Interviewer: A phenylalanine on one strand of the target, a bacterial C40 family peptidase, meets both the helix and the strands of this 64-residue minibinder.

The target sequence is: MRQKAASSLTLQQCRINLPRTAQQQYDVTQHIPLSEAQAGDLVFFHSTYNAGSYITHVGIYLGNNRMFHAGDPIGYADLTSPYWQQHLVGAGRIKQ

The binder starts as: QEETFYLPVEGPSKKAPDSYVEMFQDAAKILLKRLGKKASDFTVKPVSDPDDPAGYYIEIRRKQ

The predicted pose of the binder on its target:
Amino acid sequence: MRQKAASSLTLQQCRINLPRTAQQQYDVTQHIPLSEAQAGDLVFFHSTYNAGSYITHVGIYLGNNRMFHAGDPIGYADLTSPYWQQHLVGAGRIKQ
Amino acid sequence: QEETFYLPVEGPSKKAPDSYVEMFQDAAKILLKRLGKKASDFTVKPVSDPDDPAGYYIEIRRKQ
């Protein structure tokens, strides 16, 4: 199944760093285990909905097993919960 | 050159009320601090998804 690329040329022209989709962000960040993540790293998840990509969701790691994410609903999540543990892939550090 | 980051907003029919904007701004400050950036140099706001009129991304963009 072909992976759907999310793109908006106008918005992407303003970027020199991170692409739009969670899968694309995963592909361009340095992967590290959550145990080594620091506040401000990204965290990635699989299978949070039926998608054509392995990575389906991303949030901003806040430290202490907490993240902010633009899910449904938008807000904070505890990464020790069974749901997030079941879907956790790992963290990604934005390269500079 | 502009530095821009987007956080995809998941789910159908999204609305970006002021309270969500404040939460985005708080999280963005943490991300920007990790990158060694001054948060006051950036705007943080929801932006419309051109492919889904009810959808939004969180945009973190360097001010001009």

How do they fit together?

Designer: That residue is target Phe68, surrounded by binder Leu7, Met23, Phe24, Ala27 and Ile58. The binder's helix continues across target Ile60 and Ile94, while its first strand runs past target Leu18 and Arg20. Every structure here is a prediction, and effects on binding are computed from those structures rather than measured.

Interviewer: What happens with Glu10 to Phe and Pro50 to Gln, both in binder loops?

Designer: Predicted affinity is about unchanged. Glu10 rests against target His57 and shares a backbone hydrogen bond with Ala70, whereas Phe10 touches target Ala22 instead. Gln50 loses only a glancing contact. The parent sequence, meaning the best design so far, stays as it is.

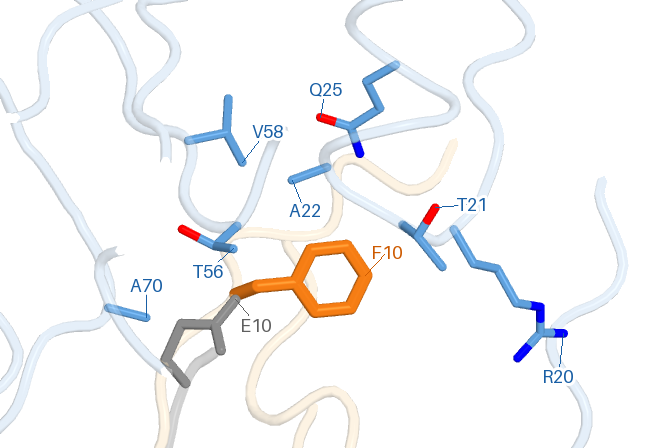
Glu10 to Phe, with the old side chain gray, the new one orange, and target residues including Ala22 and Ala70 blue. Each close-up shows one of several predicted models, with close polar atoms joined by dashes; the discussion ignores those that don't recur across predictions.

Interviewer: And Val9 to Asp with Phe24 to Pro?

Designer: This mutant is far less likely to bind, by the model, and cannot be placed reliably. Val9 normally covers target Ala70, and Phe24 meets target Phe68 and Ile74. A charge at a nonpolar contact or a proline within the helix could each be responsible.

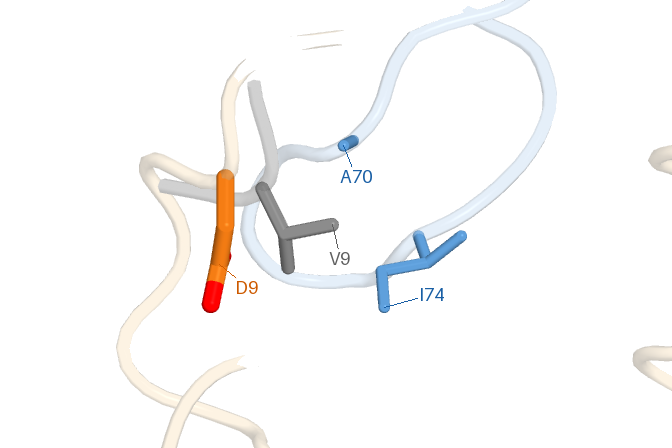
Val9 to Asp, with target Ala70 and Ile74.

Interviewer: What about Leu31 to Ile, Arg34 to Lys and Leu35 to Ser, along the helix?

Designer: Predicted affinity decreases sharply, and no dependable complex emerges. In the parent sequence, the two leucines together cover target Ile60 and Ile94, while Arg34 forms a salt bridge with target Asp41 and a hydrogen bond with Gln38. Side-chain shape and reach probably matter here, but the three effects cannot be separated.

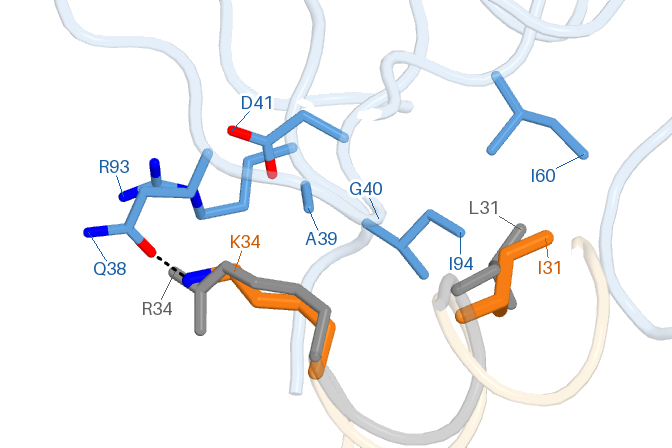
Arg34 to Lys and Leu31 to Ile, with target Gln38, Asp41, Ile60 and Ile94.

Interviewer: How do Glu2 to Asn and Phe5 to Leu fare?

Designer: The mutant is about as likely to bind, by the model. On the first strand, Leu5 keeps the contact with target Leu18 but loses Leu42, so a smaller hydrophobic group seems adequate. Position 2 only grazes the target either way.

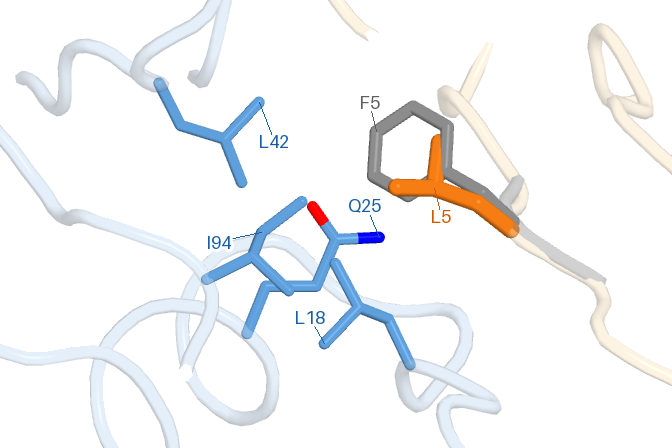
Phe5 to Leu, with target Leu18 and Leu42.

Interviewer: What does Glu10 to Asp do alone?

Designer: It leaves predicted affinity essentially level. The shorter acid keeps the backbone bond to target Ala70 and adds a hydrogen bond to His57. An extra hydrogen bond need not pay, perhaps because both partners give up water to form it.

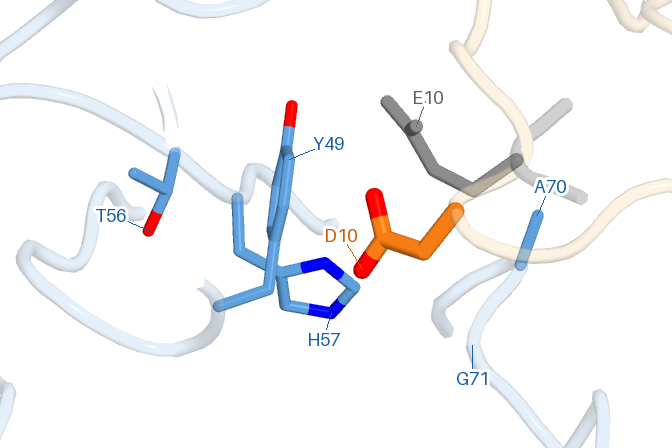
Glu10 to Asp, with target His57 and Ala70.

Interviewer: And Leu31 to His alone?

Designer: By the model, binding becomes much less likely, with no trustworthy placement. Leu31 lies against target Ile60 and Ile94, whose hydrocarbon side chains offer nothing to histidine's polar nitrogens. That mismatch is an inference, but the single edit does show that this position is sensitive.

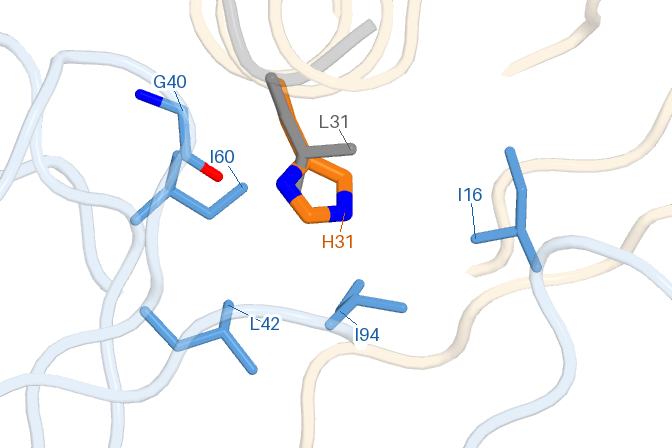
Leu31 to His, with target Ile60 and Ile94.

Interviewer: Suppose Glu10 to Asp comes with Glu2 to Asp and Lys14 to Arg.

Designer: There is no real change in predicted affinity. Asp10 again bonds to target His57 and now touches Tyr49 too. Asp2 merely brushes the target, and neither lysine nor arginine at position 14 has a lasting partner. None of these edits is kept.

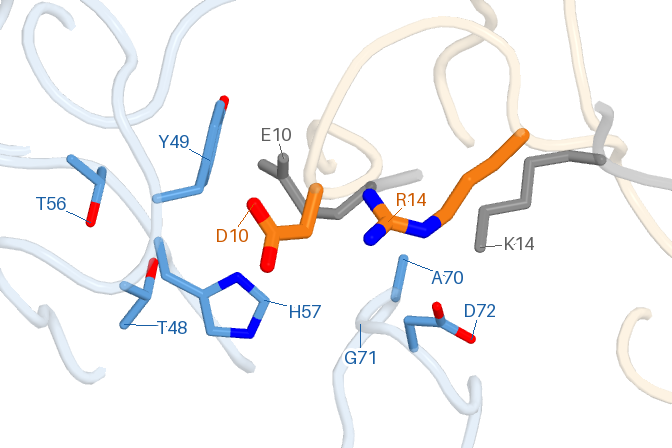
Glu10 to Asp and Lys14 to Arg, with target Tyr49, His57, Ala70 and Asp72.

Interviewer: What about Ile30 to Val in the helix and Lys37 to Arg in the loop after it?

Designer: Predicted affinity increases, and both edits enter the parent sequence. Val30 keeps target Ala39 and adds Leu62. Arg37 hydrogen-bonds to target Gln96, which lysine hardly reaches, although binder Leu35 loses its backbone bond to that residue. Binder Phe5 and Tyr6 gain contacts as well. Either edit, or both, may supply the benefit.

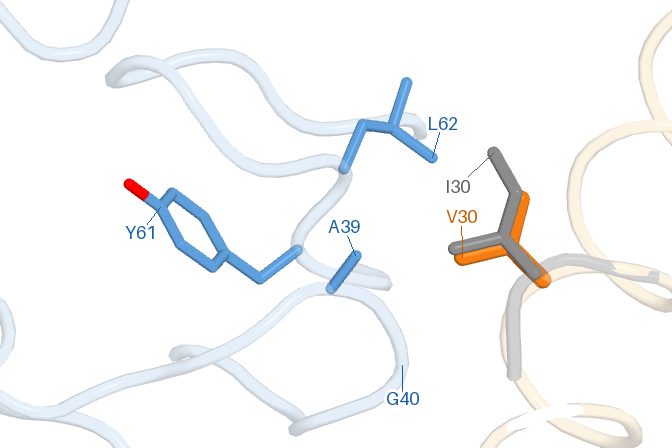
Ile30 to Val, with target Ala39 and Leu62.

Interviewer: How does that sequence take Tyr20 to Gly and Leu31 to Tyr?

Designer: It becomes far less likely to bind, by the model. Gly20 abandons target Ile74, Tyr31 keeps target Ile94 but loses Ile60, and the binder shifts, breaking Thr4's backbone bonds to target Asn17 and Leu18. Tyrosine may be too bulky at position 31, and glycine may also loosen the helix.

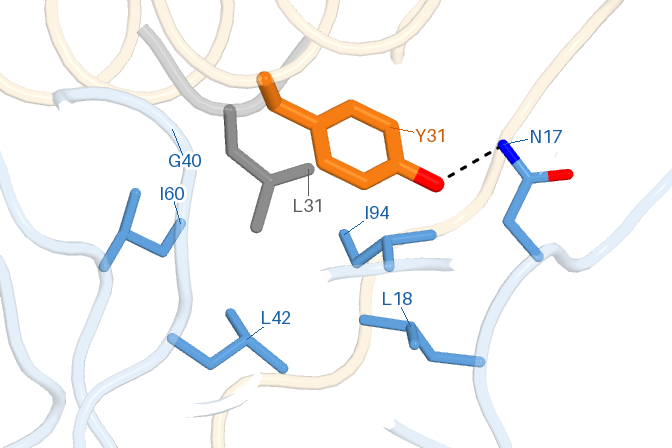
Leu31 to Tyr, with target Leu18, Ile60 and Ile94.

Interviewer: And Met23 to Val with Val30 to Leu?

Designer: A large decrease in predicted affinity follows. Met23 spans target Phe68, Gly75 and Tyr76, while the shorter valine misses Gly75. Leu30 holds target Leu62 but loses Ala39, and hydrogen bonds from binder Tyr6 and Arg37 disappear. Both edits remain hydrophobic, which suggests that the helix also needs the appropriate shapes.

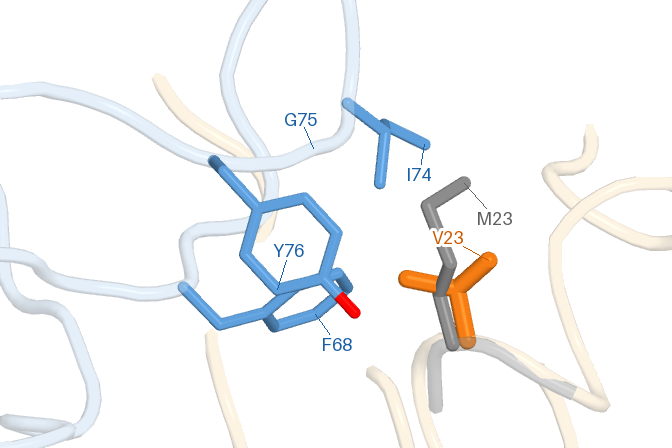
Met23 to Val, with target Phe68, Gly75 and Tyr76.

Interviewer: What comes of Glu3 to Met and Glu10 to Gln?

Designer: Predicted affinity decreases. Position 3 moves from target Arg15 to Ile16, and Gln10 exchanges the bonds to target His57 and Ala70 for contact with Tyr49. The earlier Phe10 mutant loses those partners at no evident cost, so that may not be the explanation. Contacts lost by binder Thr4 and Phe5 could contribute.

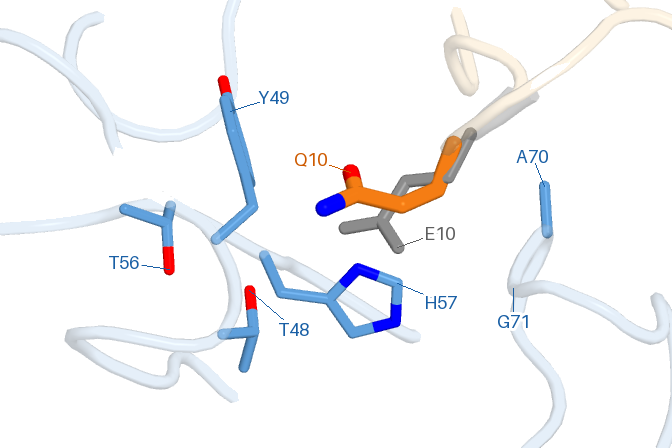
Glu10 to Gln, with target Tyr49, His57 and Ala70.

Interviewer: Take Glu10 to Tyr, Arg34 to Trp and Tyr57 to Gln together.

Designer: The model makes this mutant much less likely to bind and finds no convincing arrangement for it. Tryptophan cannot reproduce Arg34's salt bridge to target Asp41. But the residues meeting target His57 and Arg20 are replaced too, so the blame cannot be assigned.

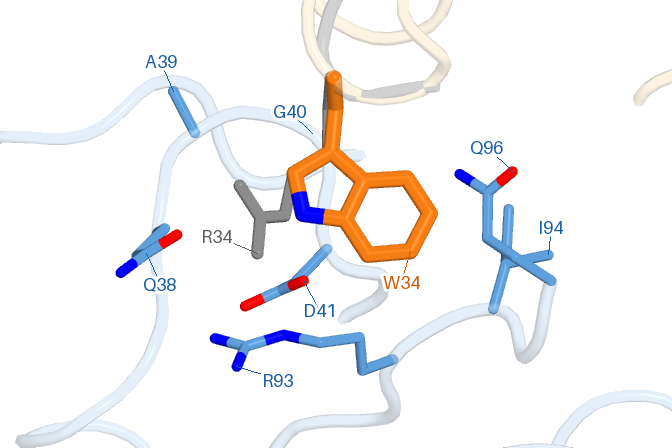
Arg34 to Trp, with target Gln38, Asp41 and Arg93.

Interviewer: What about Pro12 to Val, in the loop before the helix?

Designer: This mutant is more likely to bind, by the model, and becomes the parent sequence. Pro12 has no stable partner, whereas Val12 lies against target Asp72 and makes a backbone hydrogen bond to it. Replacing proline frees a backbone amide and relaxes the loop's geometry, which plausibly allows this. Binder Tyr6 also gains a backbone bond with target Leu18, though binder Leu7 loses some packing.

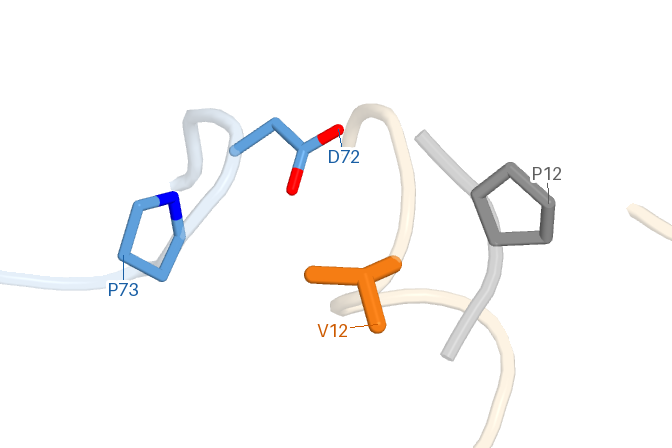
Pro12 to Val, with target Asp72 and Pro73.

Interviewer: And Gln1 to Asp, Pro8 to Met and Arg37 to Lys?

Designer: Predicted affinity decreases steeply. Pro8 sits on target Val58, but Met8 meets target Arg20 and Thr21, and Lys37 loses the bond to target Gln96. The binder shifts, and its first strand comes unpaired from target Leu18. Proline may help position that strand, although this mutant does not isolate it.

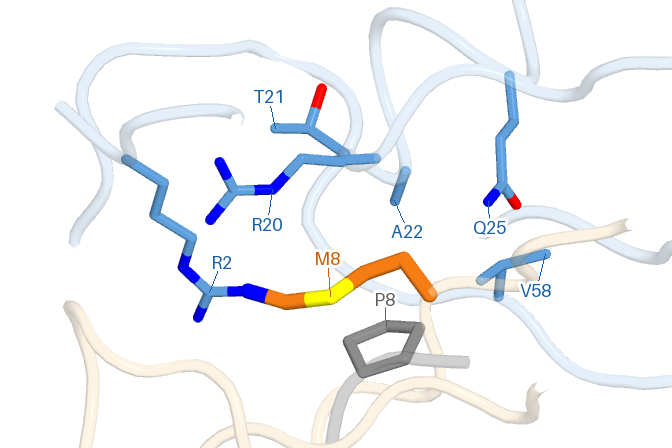
Pro8 to Met, with target Arg20, Thr21 and Val58.

Interviewer: How does Phe24 to Leu fare?

Designer: Binding is about equally likely, by the model, so the parent sequence stands. Leucine gives up target Ile74 but still touches Phe68. An aromatic ring appears unnecessary at this helix position.

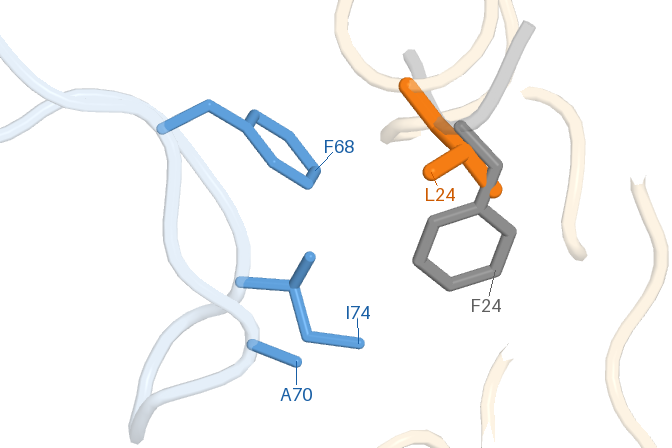
Phe24 to Leu, with target Phe68 and Ile74.

Interviewer: What if Phe24 to Leu comes with Glu2 to Pro and Glu10 to Thr?

Designer: Then predicted affinity increases, and all three edits are carried forward. Thr10 keeps the bonds to target His57 and Ala70, and its hydroxyl adds another to the Ala70 backbone. Pro2 only skims the target, and Leu24 again meets target Phe68. Since Leu24 is neutral alone, threonine is a plausible source of the gain, but Pro2 or the combination could matter.

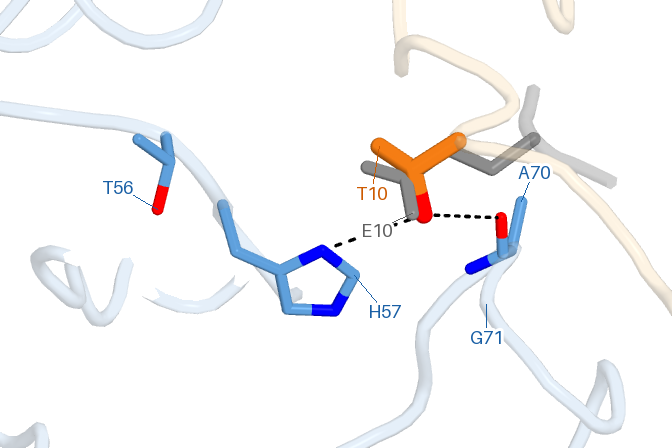
Glu10 to Thr, with target His57 and Ala70.

Interviewer: What does Gln1 to Met do?

Designer: Predicted affinity hardly moves, and Gln1 stays. Its backbone hydrogen bond to target Arg15 becomes a faint touch with methionine. A bond at a presumably mobile chain end may be worth little.

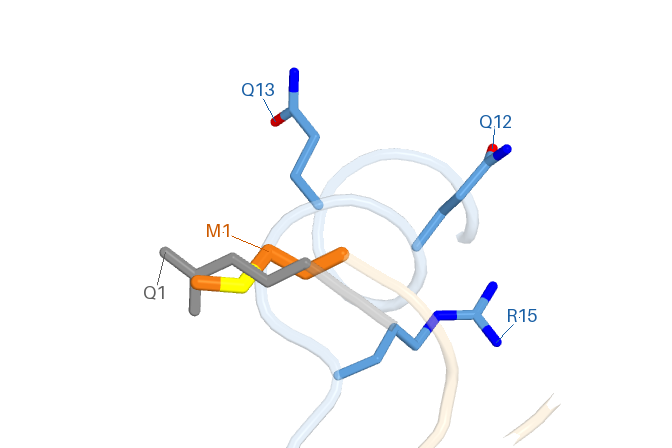
Gln1 to Met, with target Gln12, Gln13 and Arg15.

Interviewer: And Lys14 to Glu?

Designer: The mutant is roughly as likely to bind, by the model, and is not adopted. In this parent sequence, Lys14 lies against target Asp72 and Pro73, with a backbone bond to Asp72. Glu14 holds none of that, so the contacts do not explain the result.

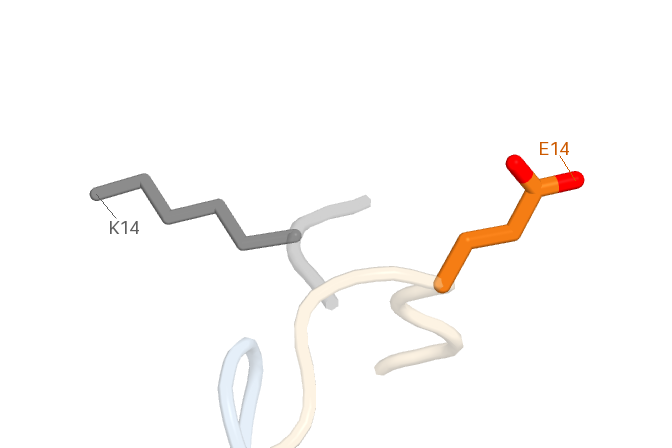
Lys14 to Glu, with the old binder laid onto the new pose and no target residue close enough to draw.

Interviewer: Which design is best overall?

Designer: The one carrying Glu2 to Pro, Glu10 to Thr, Pro12 to Val, Phe24 to Leu, Ile30 to Val and Lys37 to Arg. By the model, it is far more likely to bind than the starting design, and its interface is predicted with confidence.

Its sequence is: QPETFYLPVTGVSKKAPDSYVEMLQDAAKVLLKRLGRKASDFTVKPVSDPDDPAGYYIEIRRKQ

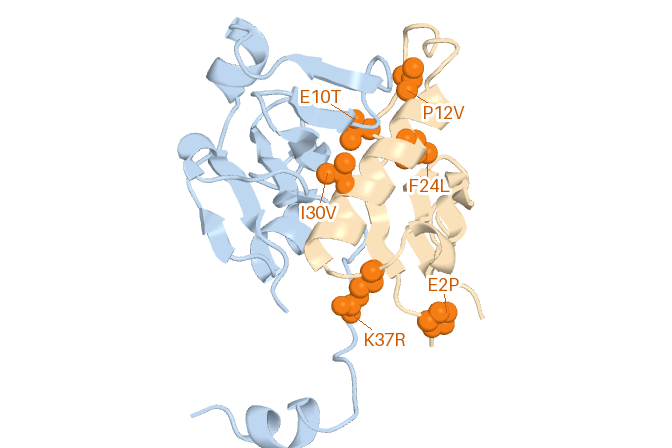
The whole final complex, with the target pale blue, the binder pale orange and side chains that differ from the start as orange spheres.

Interviewer: So what does this target want from a binder?

Designer: The predictions favor a helix with a closely fitted hydrophobic face. Binder Met23, Ala27 and either leucine or phenylalanine at 24 cover target Phe68, Val30 meets target Ala39 and Leu62, and Leu31 lies on target Ile60 and Ile94. Arg34 supplies a positive charge for target Asp41, with Arg37 nearby, now reaching target Cys14 and Ile16.

They also favor a first strand whose backbone pairs with target Leu18, followed by Pro8 on target Val58. In the next loop, a small polar threonine at 10 suits target His57 and Ala70, and valine is preferred over proline at 12, although binder Ser13 and Lys14 are what hold target Asp72 in the final design.

The clearest thing to avoid is histidine at 31. On the less certain evidence of combined edits, the predictions also disfavor proline or glycine in the helix, a charge at 9, and reshaping positions 8, 23, 31, 34 or 35, even with similar side chains.